The target is UPF0367 protein Pro_0144, from bacteria.

Target sequence: MYLIELALKLSPLPLSVQRKKLEDAKALYNQLKESLKKGDPRLLEISCEQVEDKKIAVLVSEVLAVQMYEKTAGAGGNRRPGFSFDE

Starting antibody Fv, numbered sequentially along each chain: VH: QVQLVQSGAEVKKPGSSVKVSCKASGGTFSDVADSWVRQAPGQGLEYLGYIDVSVGVANYNEKFKGRVTITADKSTSTAYMELSSLRSEDTAVYYCARSPKNRGIFTFGLDVWGQGTMVTVSS VL: DVVMTQSPLSLPVTLGQPASISCRSSQSDDDGVFYVFLNWFQQRPGQSPRRLIYKASNRDSGVPDRFSGSGSGTDFTLKISRVEAEDVGVYYCMQALAWPRTFGQGTKLEIK

Structure prediction before any mutation:
């Protein structure tokens, strides 16, 4: 299971979606990178494969960073992998 | 089976506007056409833009930004494309098309197409 | 914008013979996922485009198995194993990775 996380310019909490296959995670990650480079499309709607009804609509201009990584069992217990909010 | 039916052919003068409609039938209201593509006579296909129908936000090819407006009316399952400040080079067949809904943003495959609307711009 | 380059642009073929159409992307594919966004369309004379292939190699429902797509990286191919009279038309590749989405120039297939 792979996580795609979006860091937002004005929010400490990232948005995330999951993909089951690495190929699909890489495809989404690359499409997001292309959107960030161009600032287009203005709005993206992204679904999650793990949570069927989870959808995220995000303004591309408000995305600071995108990260992709493999979700490991138990890794989300105390701290989430990816973007850190501890200071 | 979703079918996309477009409004009829139009003849327009330079400087005017045209609005083409595209009605979806045979599916749910979420099957409204999201994409617009045009084809000048004897030429290839050119992507104009799309609308995210769920939030009502349109995204345009920069080549047409400022002249093209894409909207949708979920209650009638109808998408619209309006092109303003028409020029002779805007003479083309205009197609609406649908992207597969269950693949999200990375599958813009245009799996259902309307029949096309000929727009002729001449003085 | 990402440029999709097709070759040949004109393809006269004898009935029953194979045909092959090439499509190349101007955008590099470092992660090997460009194929996910690669589609092929057929436009018969006087008709709307029809999608034939998605994800570079997957045939749509109702597309004859004489049509096949292949390729990876930036180079893709549409093949027709035995051309039939109904295959006359223009074929387009399209990329959907980068904005705006772009089509190749088209390849006109005609019977000699």
């Amino acid at each position: 299971m792979y996580l795609i996380e979006l860091a937002l310019k004005l929010s400490p909490l990232p948005l995330s979606v999951q993909r089951k296959k690495l190929e699909d995670a890489k495809a989404l990650y690359n499409q997001l990178k292309e959107s960030l480079k161009k600032g287009d499309p203005r709005l993206l709607e992204i679904s999650c494969e793990q949570v069927e009804d989870k959808k995220i609509a995000v303004l591309v201009s408000e995305v600071l960073a995108v990260q992709m990584y493999e979700k490991t069992a138990g890794a989300g217990g105390n701290r989430r992998p990816g973007f850190s909010f501890d200071e | 089976q979703v079918q996309l039916v477009q409004s009829g052919a139009e003849v327009k003068k330079p400087g005017s506007s045209v609005k083409v409609s595209c009605k979806a039938s045979g599916g749910t209201f979420s099957d409204v056409a999201d994409s617009w593509v045009r084809q000048a006579p004897g030429q290839g296909l050119e992507y104009l833009g799309y609308i995210d129908v769920s939030v009502g936000v349109a995204n345009y090819n920069e080549k047409f930004k400022g002249r093209v407006t894409i909207t949708a009316d979920k209650s009638t399952s109808t998408a619209y494309m309006e092109l303003s400040s028409l020029r002779s080079e805007d003479t083309a067949v205009y197609y609406c098309a649908r992207s597969p809904k269950n693949r999200g943003i990375f599958t813009f495959g245009l799996d259902v197409w309307g029949q096309g609307t000929m727009v002729t711009v001449s003085s | 914008d990402v440029v999709m380059t097709q070759s040949p642009l004109s393809l006269p073929v004898t009935l029953g013979q194979p045909a092959s159409i090439s499509c190349r992307s101007s955008q590099s594919d470092d992660d090997g996922v460009f194929y996910v966004f690669l589609n092929w369309f057929q436009q018969r004379p006087g008709q709307s485009p029809r999608r034939l292939i998605y994800k570079a190699s997957n045939r749509d429902s109702g597309v004859p198995d004489r049509f096949s797509g292949s390729g990876s990286g930036t180079d893709f191919t549409l093949k027709i194993s035995r051309v039939e009279a109904e295959d006359v038309g223009v074929y387009y590749c399209m990329q959907a990775l980068a904005w705006p989405r772009t089509f190749g120039q088209g390849t006109k297939l005609e019977i000699k």

All structures and binding outcomes here are computed predictions, and none comes from an experiment.

What happens with VH N59V/I105L and VL Q27K? Predicted affinity decreases, so the starting design remains the reference, our best so far. The mutant cannot be placed reliably on the target. VH Val59 lacks the amide that hydrogen-bonded to target Arg42's backbone, and VL Gln27 had bonded to target Glu34, so either mutation could contribute.

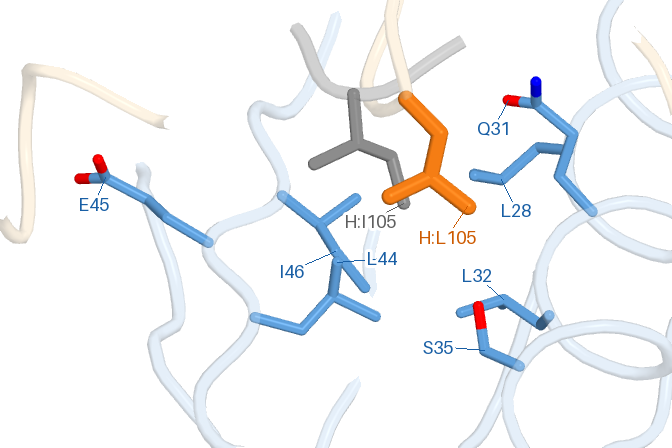
VH I105L near target Leu28, Gln31 and Ile46, with the old side chain gray, the new one orange and target residues blue. These views use one predicted model apiece and draw its polar contacts as dashes; only those that persist from model to model count as bonds in the text.

How does VH S54H/V55L/R103K fare? It is expected to help and becomes the reference. VH Arg103 had no lasting contact, whereas Lys103 forms a salt bridge with target Glu49 and a backbone hydrogen bond to target Arg19. VH Leu55 stays against target Leu43. VH Ser54's bond to target Glu45 disappears, but so does that glutamate's unfavorable proximity to VH Asp52. Better charge pairing may explain the gain.

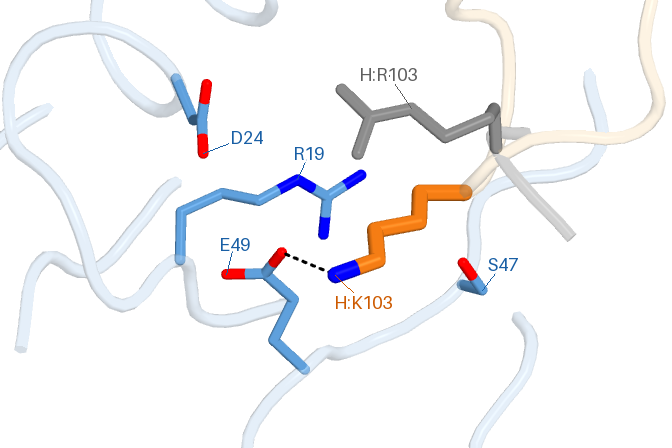
VH R103K beside target Arg19, Ser47 and Glu49.

What about VH D34I/F106S with VL V36L? Predicted affinity increases, and all three carry forward. VH Ser106 grazes target Gln31 where phenylalanine leaned on target Leu28, while VL residue 36 shifts from target Ala27 to Glu23. VH residue 34 makes no stable contact in either form. These changes do not clearly explain the improvement.

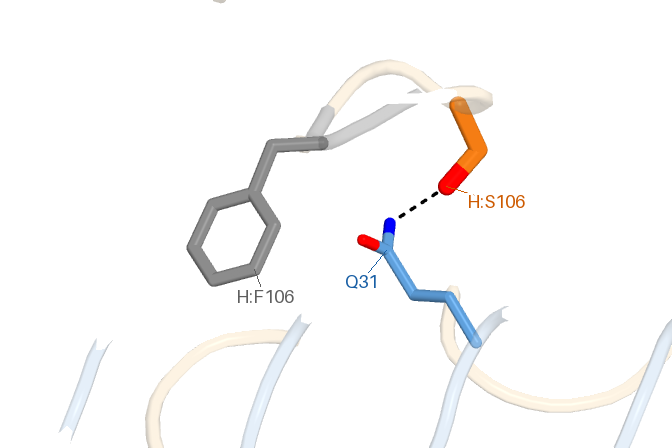
VH F106S near target Gln31, with the two binders superimposed.

Does VH G104A/I105L with VL L97I make a difference? It is predicted to be strongly deleterious. VH Leu105 contacts target Leu28 and Gln31 but gives up isoleucine's hold on the target's strand residues Leu44 and Ile46. VL Ile97 keeps target Asn30 while losing Gln31 and Glu34. Leucine and isoleucine differ only in branching, which suggests that shape matters here.

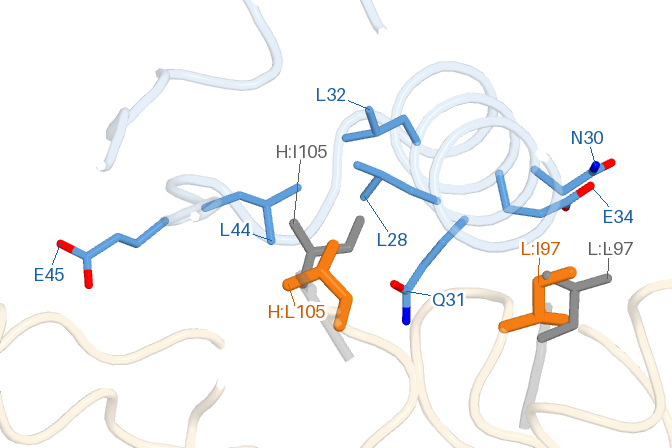
VH I105L and VL L97I among target Leu28, Asn30, Gln31 and Glu34.

What follows from VH I105W with VL L97T/W99D? This mutant is expected to be a much weaker binder, with no dependable binding geometry. Tryptophan may crowd the space VH Ile105 fills between helix and strand, and threonine offers less nonpolar surface than VL Leu97. VL Asp99 could also repel target Asp40.

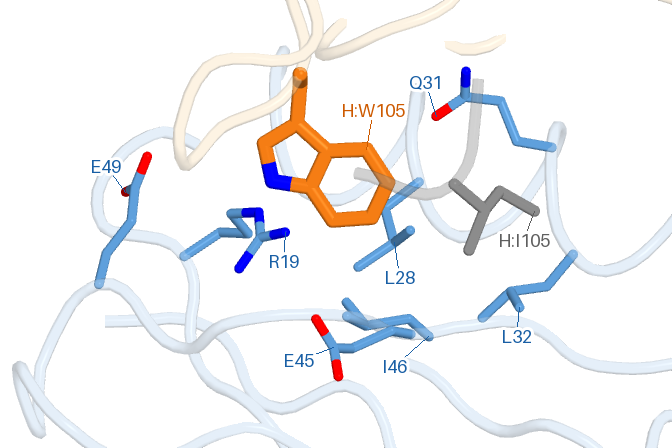
VH I105W near target Leu28, Gln31 and Ile46, with the two binders superimposed.

And VH S106H with VL L36W/L97H? Predicted affinity decreases sharply, and the modelled complex is too uncertain to interpret. In the reference, VL Leu36 and Leu97 lie along the target helix, and VH Ser106 skims its Gln31. Bulky rings may fit poorly against that surface.

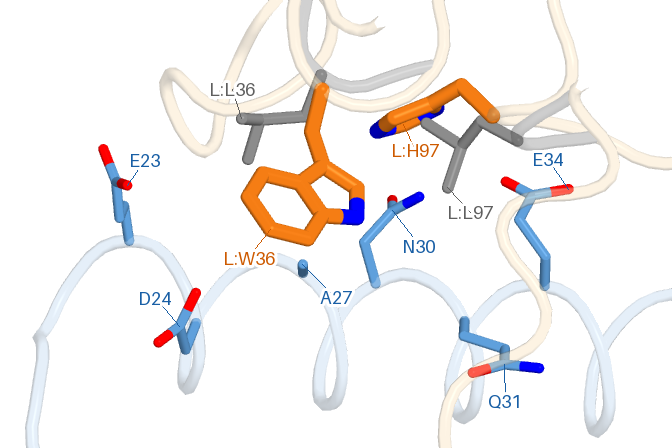
VL L36W/L97H alongside target Glu23, Ala27, Asn30 and Glu34.

What does VH H54S with VL G32D/Y35K do? It is predicted to be neutral, leaving the reference in place. VL Tyr35's hydrogen bond to target Glu23 gives way to a glancing lysine contact, so opposite charges do not guarantee a salt bridge. Neither VH Ser54 nor VL Asp32 engages the target consistently.

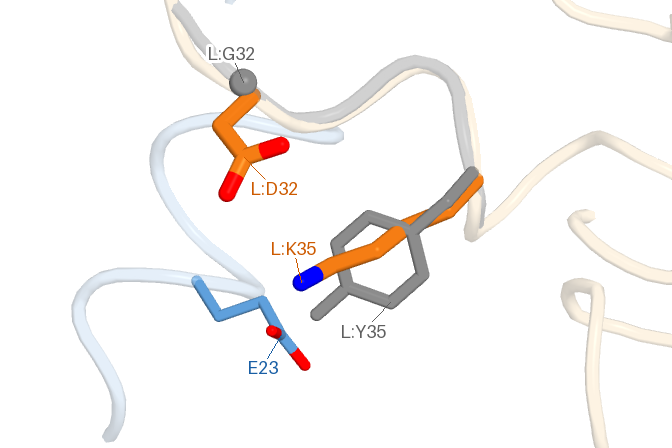
VL G32D/Y35K with target Glu23.

How does VL W99F compare? It is predicted to be beneficial and joins the reference. Tryptophan only brushed target Glu34, Lys38 and Asp40, while Phe99 makes a backbone hydrogen bond to that lysine. VH Asn59 also gains a bond to target Asp40. The smaller ring probably lets this region settle against the target loop.

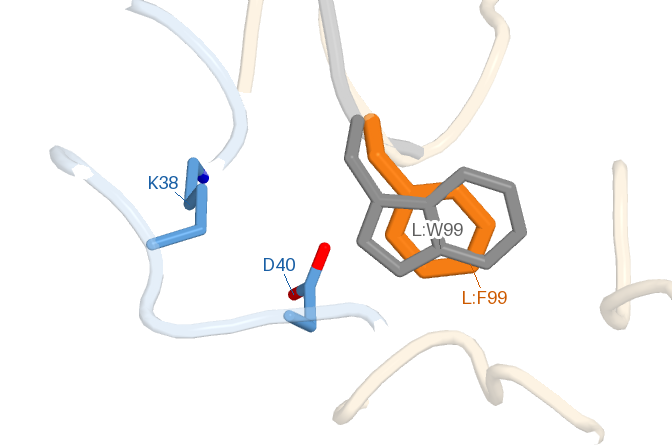
VL W99F next to target Lys38 and Asp40.

What is the effect of VL L36V? Predicted affinity is essentially unchanged, so the reference keeps leucine. Both side chains rest against target Glu23, and leucine's extra carbon appears to add little.

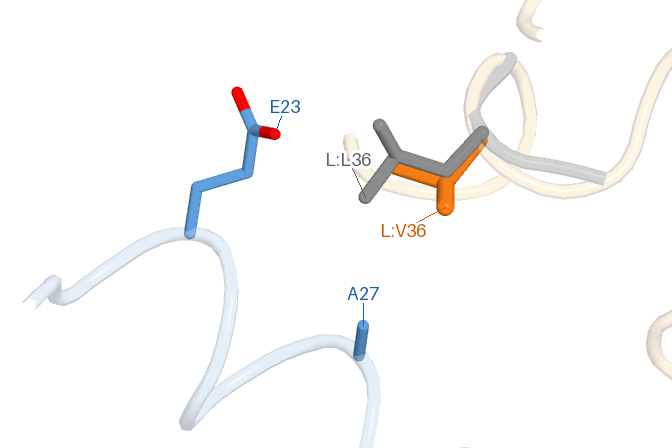
VL L36V near target Glu23 and Ala27.

What about VH L55R? It is expected to hurt considerably, and no trustworthy complex emerges. VH Leu55 covers target Leu43, Leu44 and Glu45. Although arginine could in principle pair with the glutamate, its long, charged side chain probably suits this partly hydrophobic strand poorly.

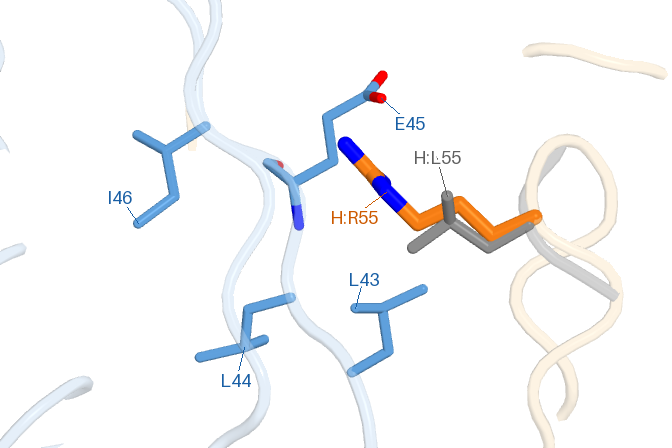
VH L55R beside target Leu43, Leu44 and Glu45, with the two binders superimposed.

How does VH Y50I with VL Q27R/A98K turn out? Predicted affinity decreases greatly. VL Arg27 replaces glutamine's hydrogen bond to target Glu34 with a salt bridge, but also approaches the like-charged target Lys37. VL residue 98 remains marginal. VH Ile50 loses tyrosine's light touch on target Pro41, VH Asn59 leaves that proline too, and VL Leu97 leaves target Gln31. Lost packing may outweigh the charge pairing.

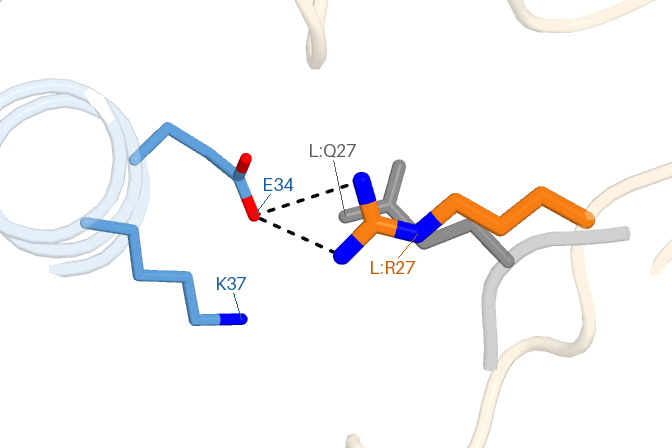
VL Q27R with target Glu34 and Lys37.

What comes of VH N59W with VL V33G/L36N? The combination is predicted to be highly deleterious, with no reliable placement. Tryptophan removes the VH Asn59 amide that bonds to target Asp40, and glycine deletes the VL Val33 side chain lying against target Lys26 and Asn30. VL residue 36 also turns polar. Any of these could contribute.

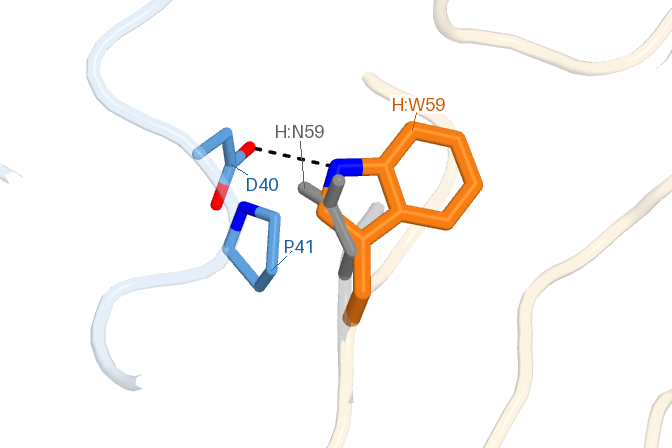
VH N59W near target Asp40 and Pro41.

Does VH S106F/T107D with VL D30E change anything? It is expected to bind about as well as the reference, which stays. VH residue 106 hydrogen-bonds to target Gln31 through backbone as either serine or phenylalanine, perhaps explaining the tolerance. The other mutated positions have no persistent target contact before or after.

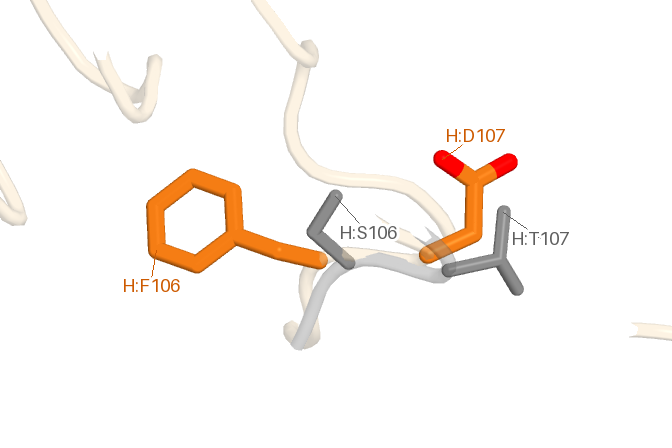
VH S106F/T107D, with no target residue close enough to show.

What happens with VH G104Q and VL V33L/F99I? The result is expected to be a far weaker binder. VH Gly104 lay lightly against the target strand, whereas Gln104 reaches target Glu49, and neighboring VH Lys103 loses its backbone pairing with target Ser47. VL Ile99 touches target Lys38 and Asp40 without phenylalanine's backbone bond, while VH Asn59 loses its packing on that loop. VL Leu33 keeps valine's partners, making the other mutations likelier causes.

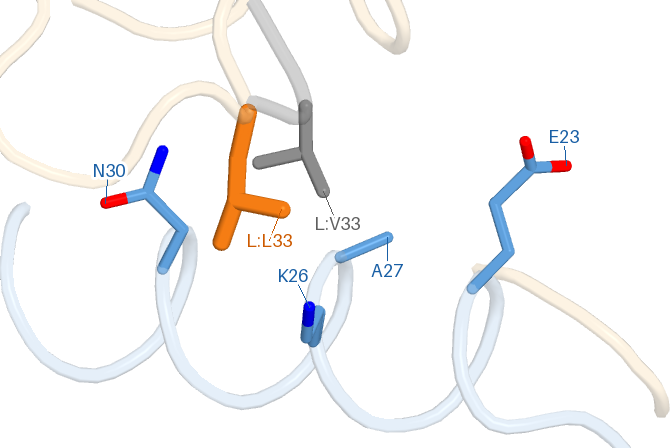
VL V33L among target Lys26, Ala27 and Asn30.

How does VL F37A fare? It is expected to hurt badly, leaving the binding arrangement uncertain. VL Phe37 lies over target Ala27 and Gln31, and alanine's methyl group probably cannot cover this patch of helix.

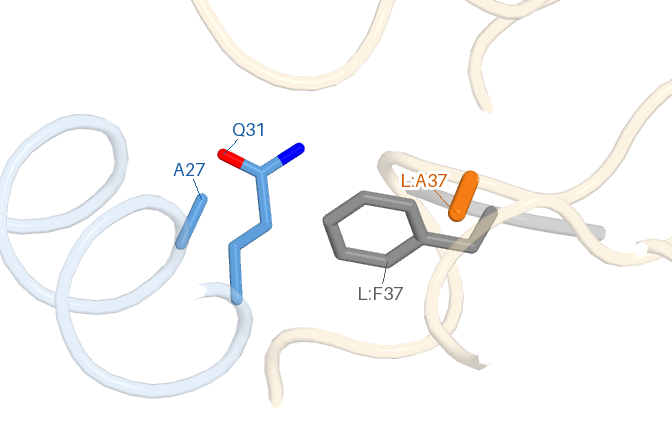
VL F37A beside target Ala27 and Gln31.

And VH H54S/L55T/S106F? Predicted affinity decreases. VH residues 54 and 106 keep their hydrogen bonds to target Glu45 and Gln31, but VH Thr55 loses leucine's contact with target Leu44. Since H54S and S106F each appeared in neutral mutants, the smaller, more polar threonine is the likeliest cause, though it is not tested alone.

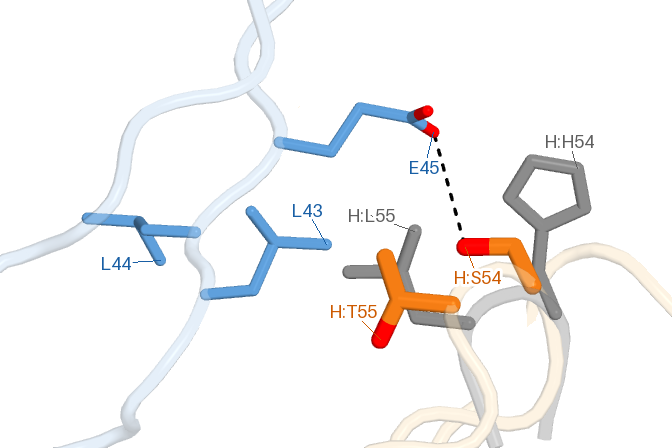
VH H54S/L55T along target Leu43, Leu44 and Glu45.

The best design overall carries VH D34I/S54H/V55L/R103K/F106S and VL V36L/W99F. It is expected to be a much stronger binder than the start, and its interface is modelled with moderate confidence.

Final sequence: VH: QVQLVQSGAEVKKPGSSVKVSCKASGGTFSDVAISWVRQAPGQGLEYLGYIDVHLGVANYNEKFKGRVTITADKSTSTAYMELSSLRSEDTAVYYCARSPKNKGISTFGLDVWGQGTMVTVSS VL: DVVMTQSPLSLPVTLGQPASISCRSSQSDDDGVFYLFLNWFQQRPGQSPRRLIYKASNRDSGVPDRFSGSGSGTDFTLKISRVEAEDVGVYYCMQALAFPRTFGQGTKLEIK

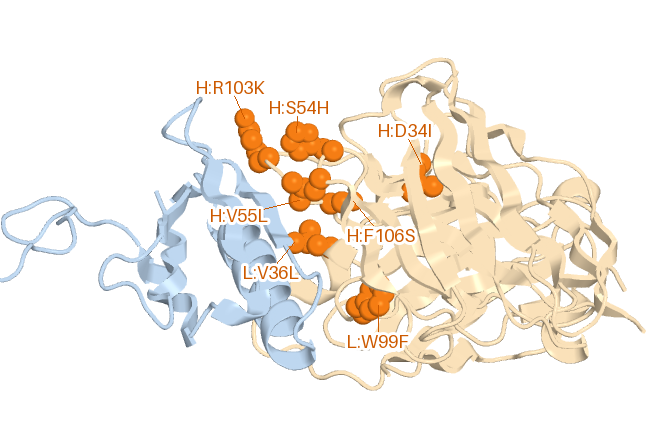
The final complex, with the target pale blue, the binder pale orange and side chains that differ from the start as orange spheres.

The predictions favor a binder that covers the target's helix, strand and connecting loop with closely fitting side chains. Along the helix, that means an aromatic VL Phe37 and aliphatic VL Leu97 and Val33, with leucine or valine at VL position 36. VL Gln27, Asp31 and Tyr35 add hydrogen bonds to target Glu34, Asn30 and Glu23, respectively.

On the strand, the favored design uses hydrophobic VH Leu55, Val57 and Ile105, with VH Lys103 beside target Ser47 and Glu49. At the loop, it pairs a small polar VH Asn59 with VL Phe99, which is preferred to tryptophan.

The clearest things to avoid are arginine at VH position 55 and removing the ring at VL position 37. Replacing VH Asn59, Gly104 or Ile105, or VL Leu97, also looks risky, although that evidence comes only from combined mutations.